The target was an acyl-CoA thioesterase from the Bacteroidota/Chlorobiota group.

Target sequence: MVPKQYTPDYFPHWTEVSVRFNDMDSLSHVNNALFNSYFEEARIQVLQEIPEWIEDLERKRSFVLRKSTIEYLAPILYPDTLLIGSGLLRVDAARVYALQAVYSSNTNRLCSTAETMGVWFDLQAQRPTRIPASDVLSNYLLSSNPS

Starting antibody Fv, with heavy (HC) and light (LC) chains each numbered sequentially: VH: DVQLQESGPSLVKPSQTLSLTCSVTGDSKESDRRSWIRKFPGNRLEYMGFVLYGGSAYYNPSLKSRISITRDTSKNQYYLDLNSVTTEDTATYYCANEKYGYWGQGTLVTVSA VL: DIVLTQSPATLSVTPGNSVSLSCRASQSIENALHWYQQKSHESPRLLIKYADILESGIPSRFSGSGSGTDFTLSINSVETEDFGMYFCQQRLVLPYTFGGGTKLEIK

Folding the sequences together gives this model.
Amino acid sequence: MVPKQYTPDYFPHWTEVSVRFNDMDSLSHVNNALFNSYFEEARIQVLQEIPEWIEDLERKRSFVLRKSTIEYLAPILYPDTLLIGSGLLRVDAARVYALQAVYSSNTNRLCSTAETMGVWFDLQAQRPTRIPASDVLSNYLLSSNPS
Amino acid sequence: DVQLQESGPSLVKPSQTLSLTCSVTGDSKESDRRSWIRKFPGNRLEYMGFVLYGGSAYYNPSLKSRISITRDTSKNQYYLDLNSVTTEDTATYYCANEKYGYWGQGTLVTVSA
Amino acid sequence: DIVLTQSPATLSVTPGNSVSLSCRASQSIENALHWYQQKSHESPRLLIKYADILESGIPSRFSGSGSGTDFTLSINSVETEDFGMYFCQQRLVLPYTFGGGTKLEIK
């Protein structure tokens, strides 16, 4: 369930990304298209922490992003260090639902959020496949409760 | 119940690295965030950072160039390394489990020549 | 960083009376404010989460209120075991920050 409030306690995974000069648009803010790249980097880092998912990559099975909803809440400037919180809402057969948030170190503000849905896909068979079970998966589920 | 216990030296010389261990016992969930917080003389508290299950970490920018927080899940331990200490790093250091609000008893580290 | 200002710095009270402790944030932290108690030679103890949620095992004489920038910890009928330091902490954004504390002491 998507939370009413985004706080750093909500996310079980964090990624740092440095804003680069070339990320800026003609208005001297980070181009909105780059937020997709920042969120993607964070999702890849989560995947790399789940051994059974890494093993599936070697079998030519991978997460394919199907839907992304991004909200742009505050501008990001250069230079900055971005903190990206990531977590799984749920895993349902072949579908992975995730939530992410980007915070600016310069302003200490929530700058963007993403809700994503992806499909675990067998690249050789060209069809969805079941997401591998993993003992560590619960470590990446979002907390809905501050306790 | 979860119990946290800090261990390490109580005296460190300036310019050295302060290294502490937090040992976690009890019914601790491995997914829980593992944090370090310090209390200076005069009752000022500072959140230093945390490490997560997979080893990713957050560090307070005030400490970023000097701090490292790591964990060893097989030993149920996590660690604080603070480089290049000065007398201003004298404080009581706590490890904490944020989810349950549990803190270790704290260990006083004095930095002096 | 978000600055939390606690007042008063020291509050003297006779056991049995009620008190309120103030925490003000330099910008809105919504409801993301925790309260801790720390007695002499002890670790901090979480009392209240998210402004008004009483932590399990904390006596019902403790309560919290507020949102945005102004928060209050209330203690109805202070008991002798309640004396010590009280800290607020914001958890809306990193780095998490603490207030300077209020010392609750016997009058």
């Amino acid at each position: 369930m998507v939370p009413k409030q985004y706080t750093p306690d909500y996310f079980p995974h964090w990624t740092e990304v440095s804003v680069r000069f070339n990320d800026m648009d003609s208005l001297s803010h980070v181009n909105n298209a780059l937020f997709n790249s920042y969120f993607e980097e964070a999702r890849i880092q989560v995947l790399q922490e789940i051994p059974e998912w890494i093993e599936d990559l070697e079998r030519k099975r991978s997460f394919v992003l199907r839907k992304s909803t991004i909200e742009y809440l505050a501008p990001i400037l250069y230079p900055d260090t971005l903190l990206i919180g990531s977590g799984l809402l749920r895993v349902d057969a072949a579908r992975v639902y995730a939530l992410q948030a980007v915070y600016s170190s310069n302003t200490n503000r929530l700058c963007s959020t993403a809700e994503t849905m992806g499909v675990w896909f067998d690249l050789q068979a060209q069809r969805p496949t079941r997401i591998p079970a993993s003992d560590v998966l619960s470590n990446y589920l979002l907390s809905s409760n501050p306790s | 119940d979860v119990q946290l216990q800090e261990s390490g030296p109580s005296l460190v010389k300036p310019s050295q690295t302060l290294s502490l261990t937090c040992s976690v016992t009890g019914d601790s969930k491995e997914s829980d965030r593992r944090s370090w917080i310090r209390k200076f003389p005069g009752n000022r508290l500072e959140y230093m950072g945390f490490v997560l299950y997979g080893g990713s970490a957050y560090y307070n920018p005030s400490l970023k160039s000097r701090i490292s927080i790591t964990r060893d899940t097989s030993k149920n331990q996590y660690y604080l390394d603070l480089n290049s200490v000065t007398t201003e790093d004298t404080a009581t250091y706590y490890c904490a489990n944020e989810k349950y609000g549990y803190w270790g008893q704290g260990t006083l580290v004095t930095v002096s020549a | 960083d978000i600055v939390l200002t606690q007042s008063p710095a020291t509050l003297s009270v006779t056991p049995g009376n009620s008190v309120s402790l103030s925490c003000r944030a330099s910008q809105s932290i919504e409801n993301a404010l925790h309260w801790y108690q720390q007695k002499s030679h002890e670790s901090p103890r979480l009392l209240i989460k998210y402004a008004d949620i009483l932590e399990s095992g904390i006596p019902s004489r403790f309560s919290g209120s507020g949102s945005g920038t102004d928060f209050t910890l209330s203690i109805n009928s202070v008991e002798t075991e309640d004396f010590g330091m009280y800290f607020c902490q914001q958890r809306l954004v990193l780095p998490y920050t603490f207030g300077g504390g209020t010392k609750l002491e016997i009058k």

All structures here, and all gains and losses, were computed rather than measured.

## Step 1: HC G54->D / LC L94->M

HC G54 grazed the target's E49 and Y140, while LC L94 packed against its P8 and W14. The predicted effect was strongly negative, and no reliable binding mode emerged. Aspartate may have been repelled by E49, or flexible methionine may have fitted less snugly than leucine.

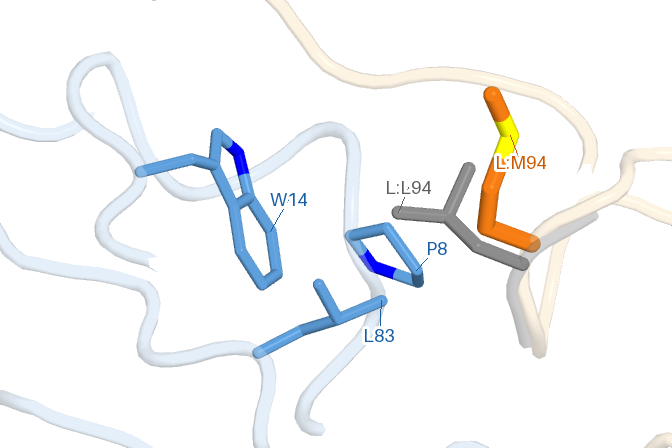
LC L94->M overlaid on the earlier pose, with the old side chain gray, the new one orange, and target P8, W14 and L83 blue. Each close-up shows one of several predicted models, with close polar atoms joined by dashes; only those that persist from model to model count as bonds in the text.

## Step 2: LC R91->H

LC R91 formed a salt bridge with target D9. With histidine there, predicted affinity was far lower and the antibody's placement became uncertain. A short, mostly neutral ring probably lost the charge pairing without offering anything in exchange.

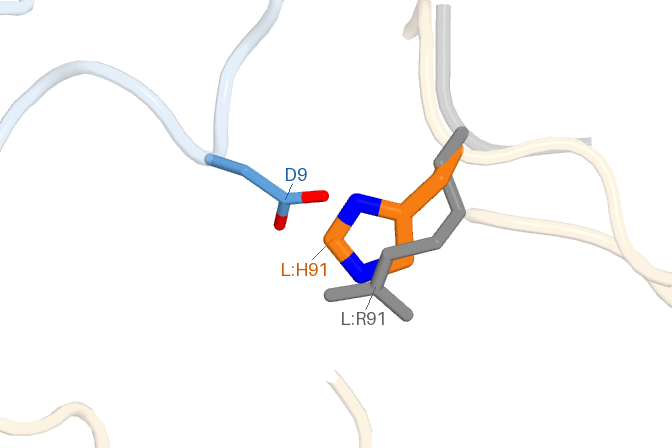
LC R91->H overlaid on the earlier pose, with target D9.

## Step 3: HC S31->V / HC Y53->M / LC V93->F

HC S31 touched target N139 and made a backbone hydrogen bond with it. HC Y53 lay against target V136, N139 and Y140, and LC V93 against Y103 and N108.

This variant ranked much lower. The valine held no lasting contact, the methionine only brushed N139, and the phenylalanine packed on R109 instead. Thinner packing around N139 was a plausible cause.

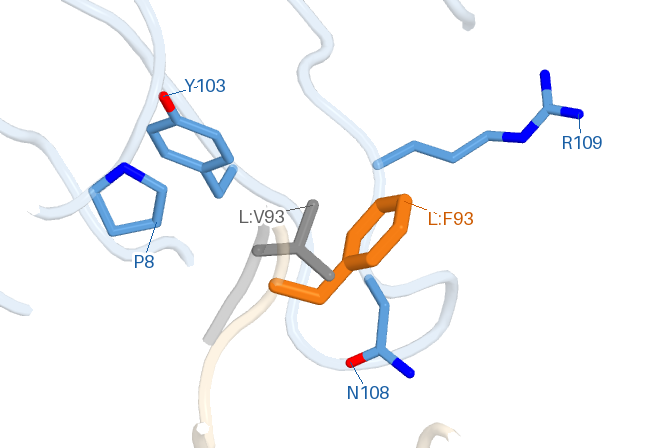
LC V93->F with target P8, Y103, N108 and R109.

## Step 4: LC V93->S / LC L94->Y / LC P95->N

In this stretch of CDR-L3, LC V93 met target Y103 and N108, LC L94 met P8 and W14, and LC P95 skimmed N108. Replacing all three was computed to be highly unfavorable, leaving no trustworthy pose. More polar side chains may have suited this partly hydrophobic patch poorly.

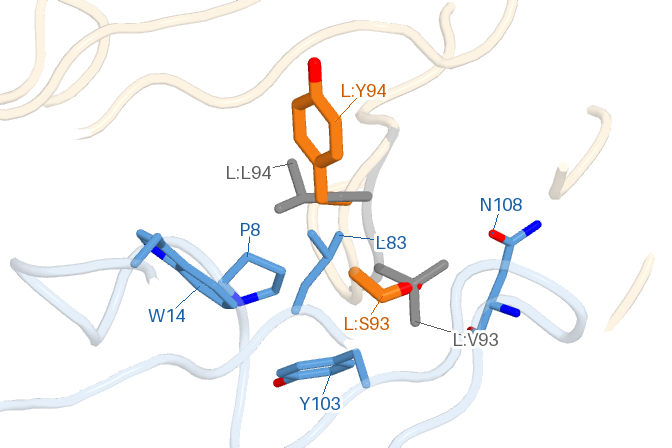
LC L94->Y / LC V93->S overlaid on the earlier pose, with target P8, W14, L83, Y103 and N108.

## Step 5: HC S31->Q / HC G54->Y

HC S31 bonded to target N139, and HC G54 lightly touched E49 and Y140. Predicted affinity was lower. The new tyrosine packed on E49 and Y140, but HC Y53 lost Y140 and the glutamine found no steady partner. The added ring may simply have displaced its neighbor.

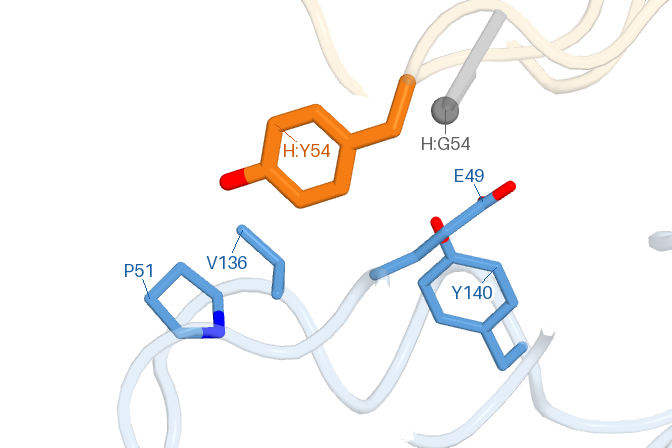
HC G54->Y with target E49, P51, V136 and Y140.

## Step 6: HC S31->G / LC Y96->W

Along with the serine that contacted target N139, this step replaced LC Y96, which packed on target P8 and hydrogen-bonded to both the backbone and side chain of D9. The pair ranked far lower, with no dependable model of the complex. Tryptophan is bulkier and lacks tyrosine's hydroxyl, which could have disrupted those bonds.

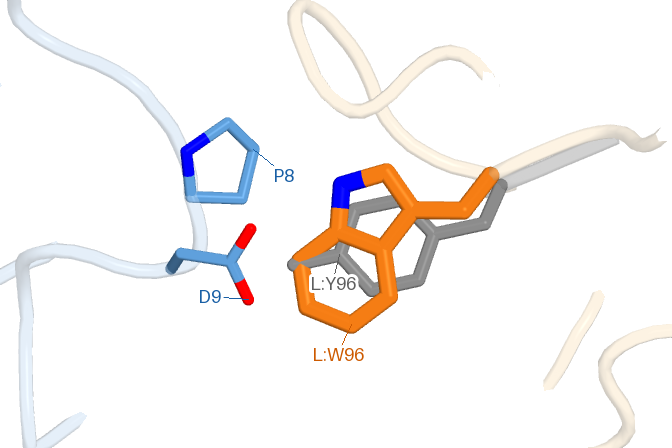
LC Y96->W with target P8 and D9.

## Step 7: LC Y96->G

Here the tyrosine serving target P8 and D9 was changed alone. The predicted effect was large and negative, and the docking was unresolved. Glycine offers neither ring nor hydroxyl, so this substitution suggested that the tyrosine was an anchor.

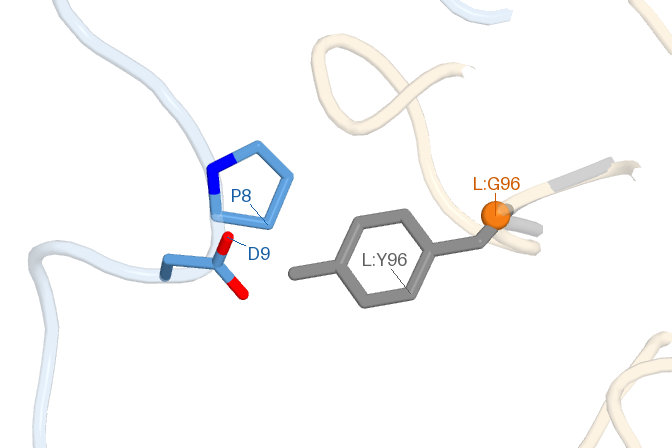
LC Y96->G overlaid on the earlier pose, with target P8 and D9.

## Step 8: HC S56->T / LC Y96->L

HC S56 sat at the fringe of target H13, W14 and E49, and LC Y96 held P8 and D9. Predicted affinity was again much lower, without a credible pose. Leucine cannot hydrogen-bond through its side chain, the likelier problem, though the threonine may have contributed.

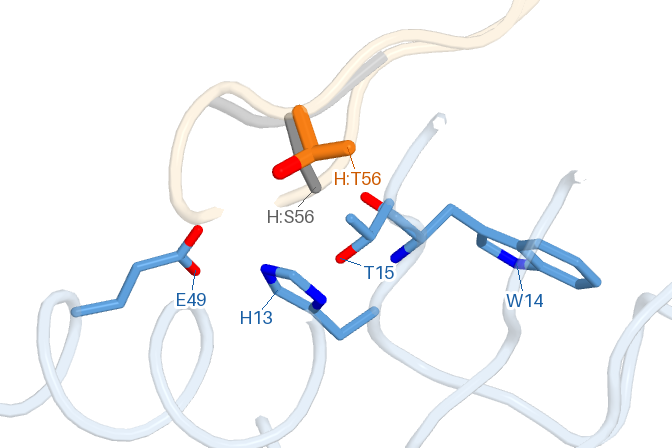
HC S56->T overlaid on the earlier pose, with target H13, W14, T15 and E49.

## Step 9: LC P95->I

LC P95 made only glancing contact with target N108. Isoleucine was computed to be favorable, and this variant became the working design.

The new residue had no stable target contact itself. Elsewhere, HC Y53 gained a hydrogen bond to N139, and HC Y58 traded L83 for W14 and E16. HC F50 left W14, and HC R33 lost its bond to the P8 backbone. Removing proline may have let the loop settle differently, but the contacts did not clearly explain the gain.

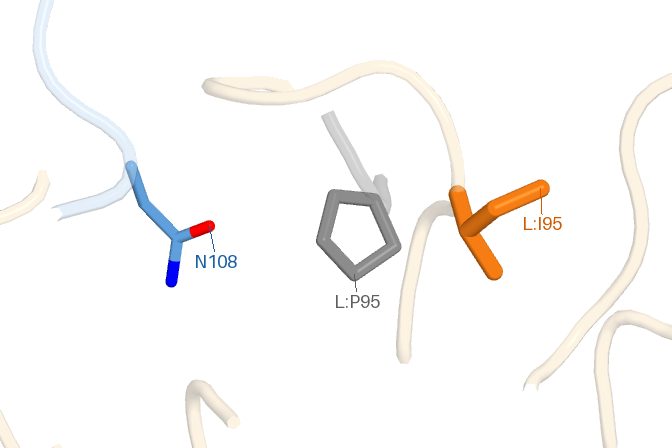
LC P95->I with target N108.

## Step 10: LC N31->F

In the working design, LC N31 packed on target M1 and hydrogen-bonded to the backbone of V2. The phenylalanine variant ranked lower. Its ring moved to K4, while HC R33 gained packing on D9 and LC Y96 a bond to that residue's backbone. These additions apparently did not repay the lost polar hold on the target's N-terminus.

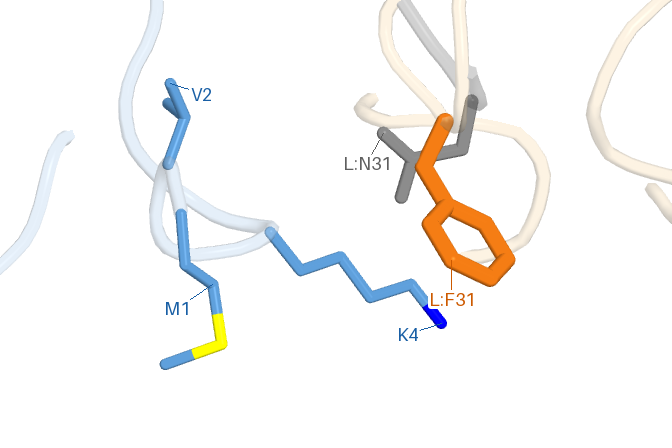
LC N31->F with target M1, V2 and K4.

## Step 11: HC G54->N / LC E30->L / LC R91->W

HC G54 bordered target E49 and Y140, LC E30 rested on V2, and LC R91 paired with D9. Together the substitutions were computed to be very unfavorable, and no convincing complex formed. As with histidine, a ring at LC 91 may have been a poor trade for the salt bridge, although it was not tested alone here.

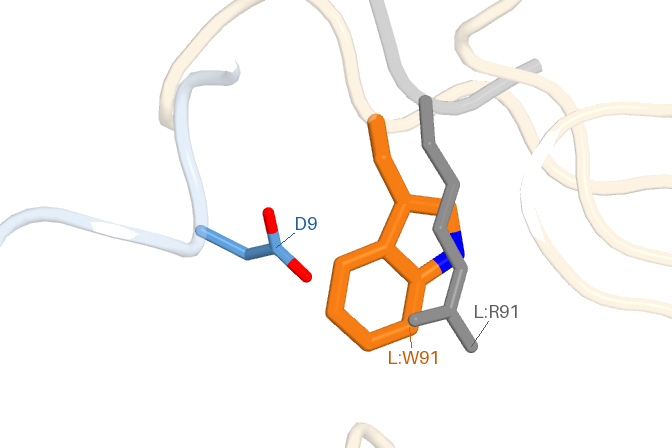
LC R91->W with target D9.

## Step 12: HC R33->E / HC Y53->G

HC R33 now only brushed target P8 and D9, whereas HC Y53 packed on V136, N139 and Y140 and hydrogen-bonded to N139. Predicted affinity fell sharply, and the orientation was ill defined. Placing an acid near D9 and stripping away the tyrosine ring could each have been responsible.

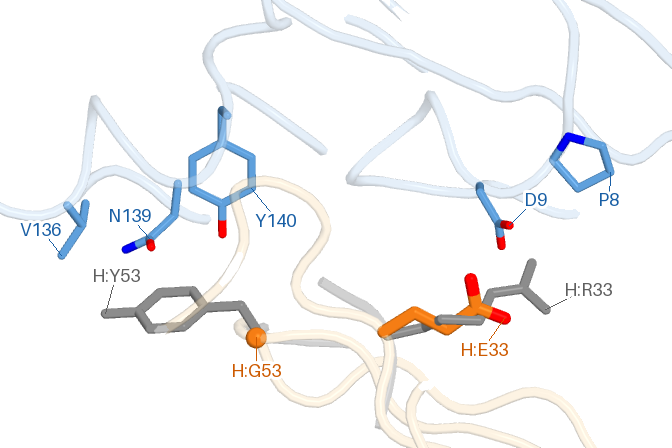
HC Y53->G / HC R33->E overlaid on the earlier pose, with target P8, D9, V136, N139 and Y140.

## Step 13: HC R33->D / LC Y50->R

HC R33 lay close to target P8 and D9, and LC Y50 packed against T7 and S147. The result ranked far below the working design and could not be placed reliably. Two failures with an acid at HC 33 pointed toward repulsion from D9, though neither isolated it.

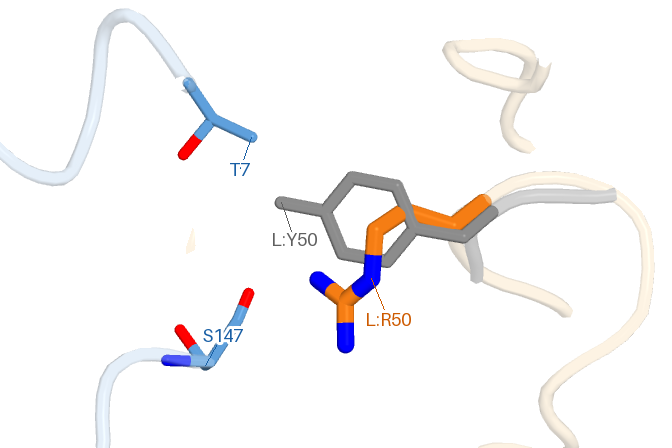
LC Y50->R overlaid on the earlier pose, with target T7 and S147.

## Step 14: HC S56->P / HC E98->F / LC R91->I

HC S56 grazed target E49, HC E98 had no consistent partner, and LC R91 still made its salt bridge to D9. The predicted effect was positive, so all three substitutions entered the working design.

The pose shifted, with the proline packing on target E16, the phenylalanine on D9 and the isoleucine on T7. HC S31 bonded to the P12 backbone, HC Y58 bonded to E16, and HC F50 reached L83, while HC Y53 let go of V136 and N139.

The LC R91 salt bridge was therefore dispensable in this combination. Perhaps removing the acidic HC E98 made a positive charge less necessary near D9, but no single substitution could be credited.

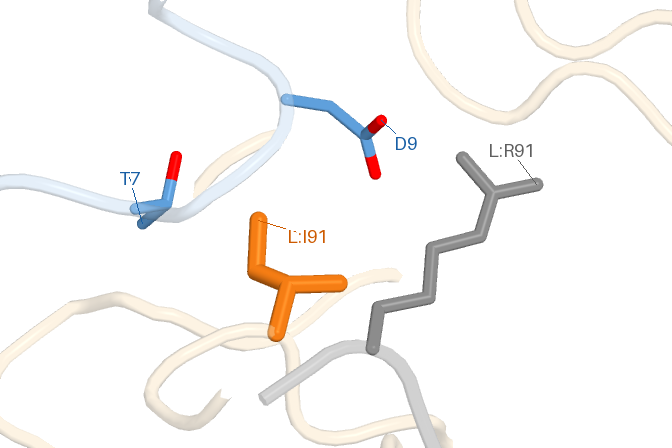
LC R91->I with target T7 and D9.

## Step 15: HC K29->N / HC S31->I

HC K29 packed on target N139, and HC S31 hydrogen-bonded to the backbone of P12. Predicted affinity was higher, and both substitutions were kept.

The asparagine barely reached N139, but the isoleucine nestled against P12, H13 and Y140, and HC R33 gained packing on D9. The shifted pose may have offered a hydrophobic site unavailable to earlier HC 31 variants, though the asparagine's share remained unknown.

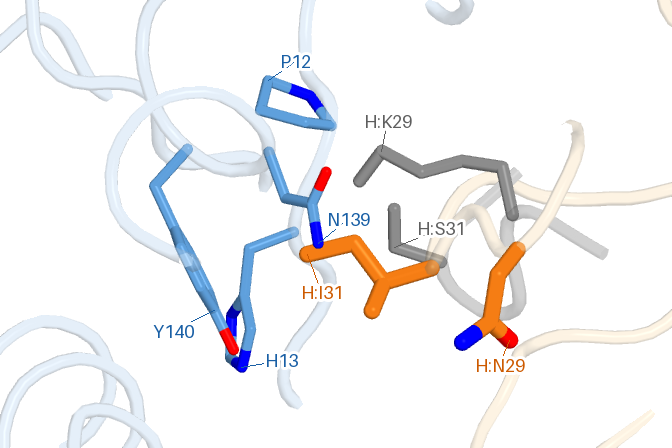
HC S31->I / HC K29->N with target P12, H13, N139 and Y140.

## The resulting design

The best design carried HC K29->N / HC S31->I / HC S56->P / HC E98->F / LC R91->I / LC P95->I. It ranked far higher than the start, with a confidently predicted interface.

Final sequence: VH: DVQLQESGPSLVKPSQTLSLTCSVTGDSNEIDRRSWIRKFPGNRLEYMGFVLYGGPAYYNPSLKSRISITRDTSKNQYYLDLNSVTTEDTATYYCANFKYGYWGQGTLVTVSA VL: DIVLTQSPATLSVTPGNSVSLSCRASQSIENALHWYQQKSHESPRLLIKYADILESGIPSRFSGSGSGTDFTLSINSVETEDFGMYFCQQILVLIYTFGGGTKLEIK

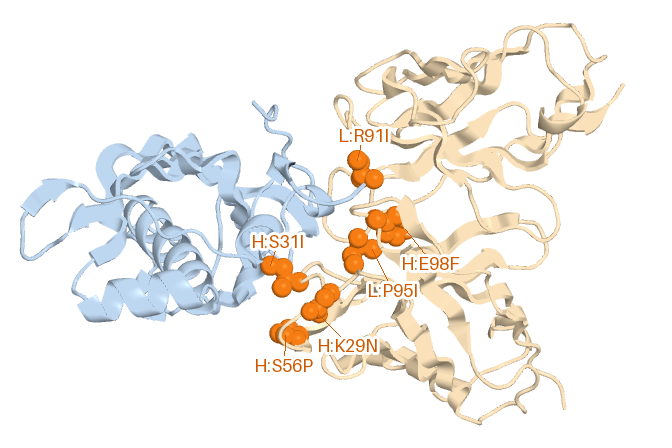
The whole final complex, with the target pale blue, the binder pale orange, and side chains that differ from the start as orange spheres.

## What this target wants

The predictions favored a firm hold on target P8 and D9. LC Y96 supplied both a ring and hydrogen bonds, HC R33 a salt bridge, and HC F98 further packing, with LC I91 on neighboring T7.

Around that center, they favored hydrophobic side chains: LC L94 against target P8, W14, L83 and Y103, HC L52 on W14, HC F50 on L83, and HC I31 against P12, H13 and Y140. Hydrogen bonds completed the interface, from HC Y58 to target E16, LC Q27 to R109, and the backbone of LC L94 and I95 to N108.

They disfavored losing LC Y96 or placing phenylalanine at LC 31. Acids at HC 33, rings at LC 91, and replacements for HC G54 or LC L94 also fared poorly, although most of that evidence came from combined substitutions.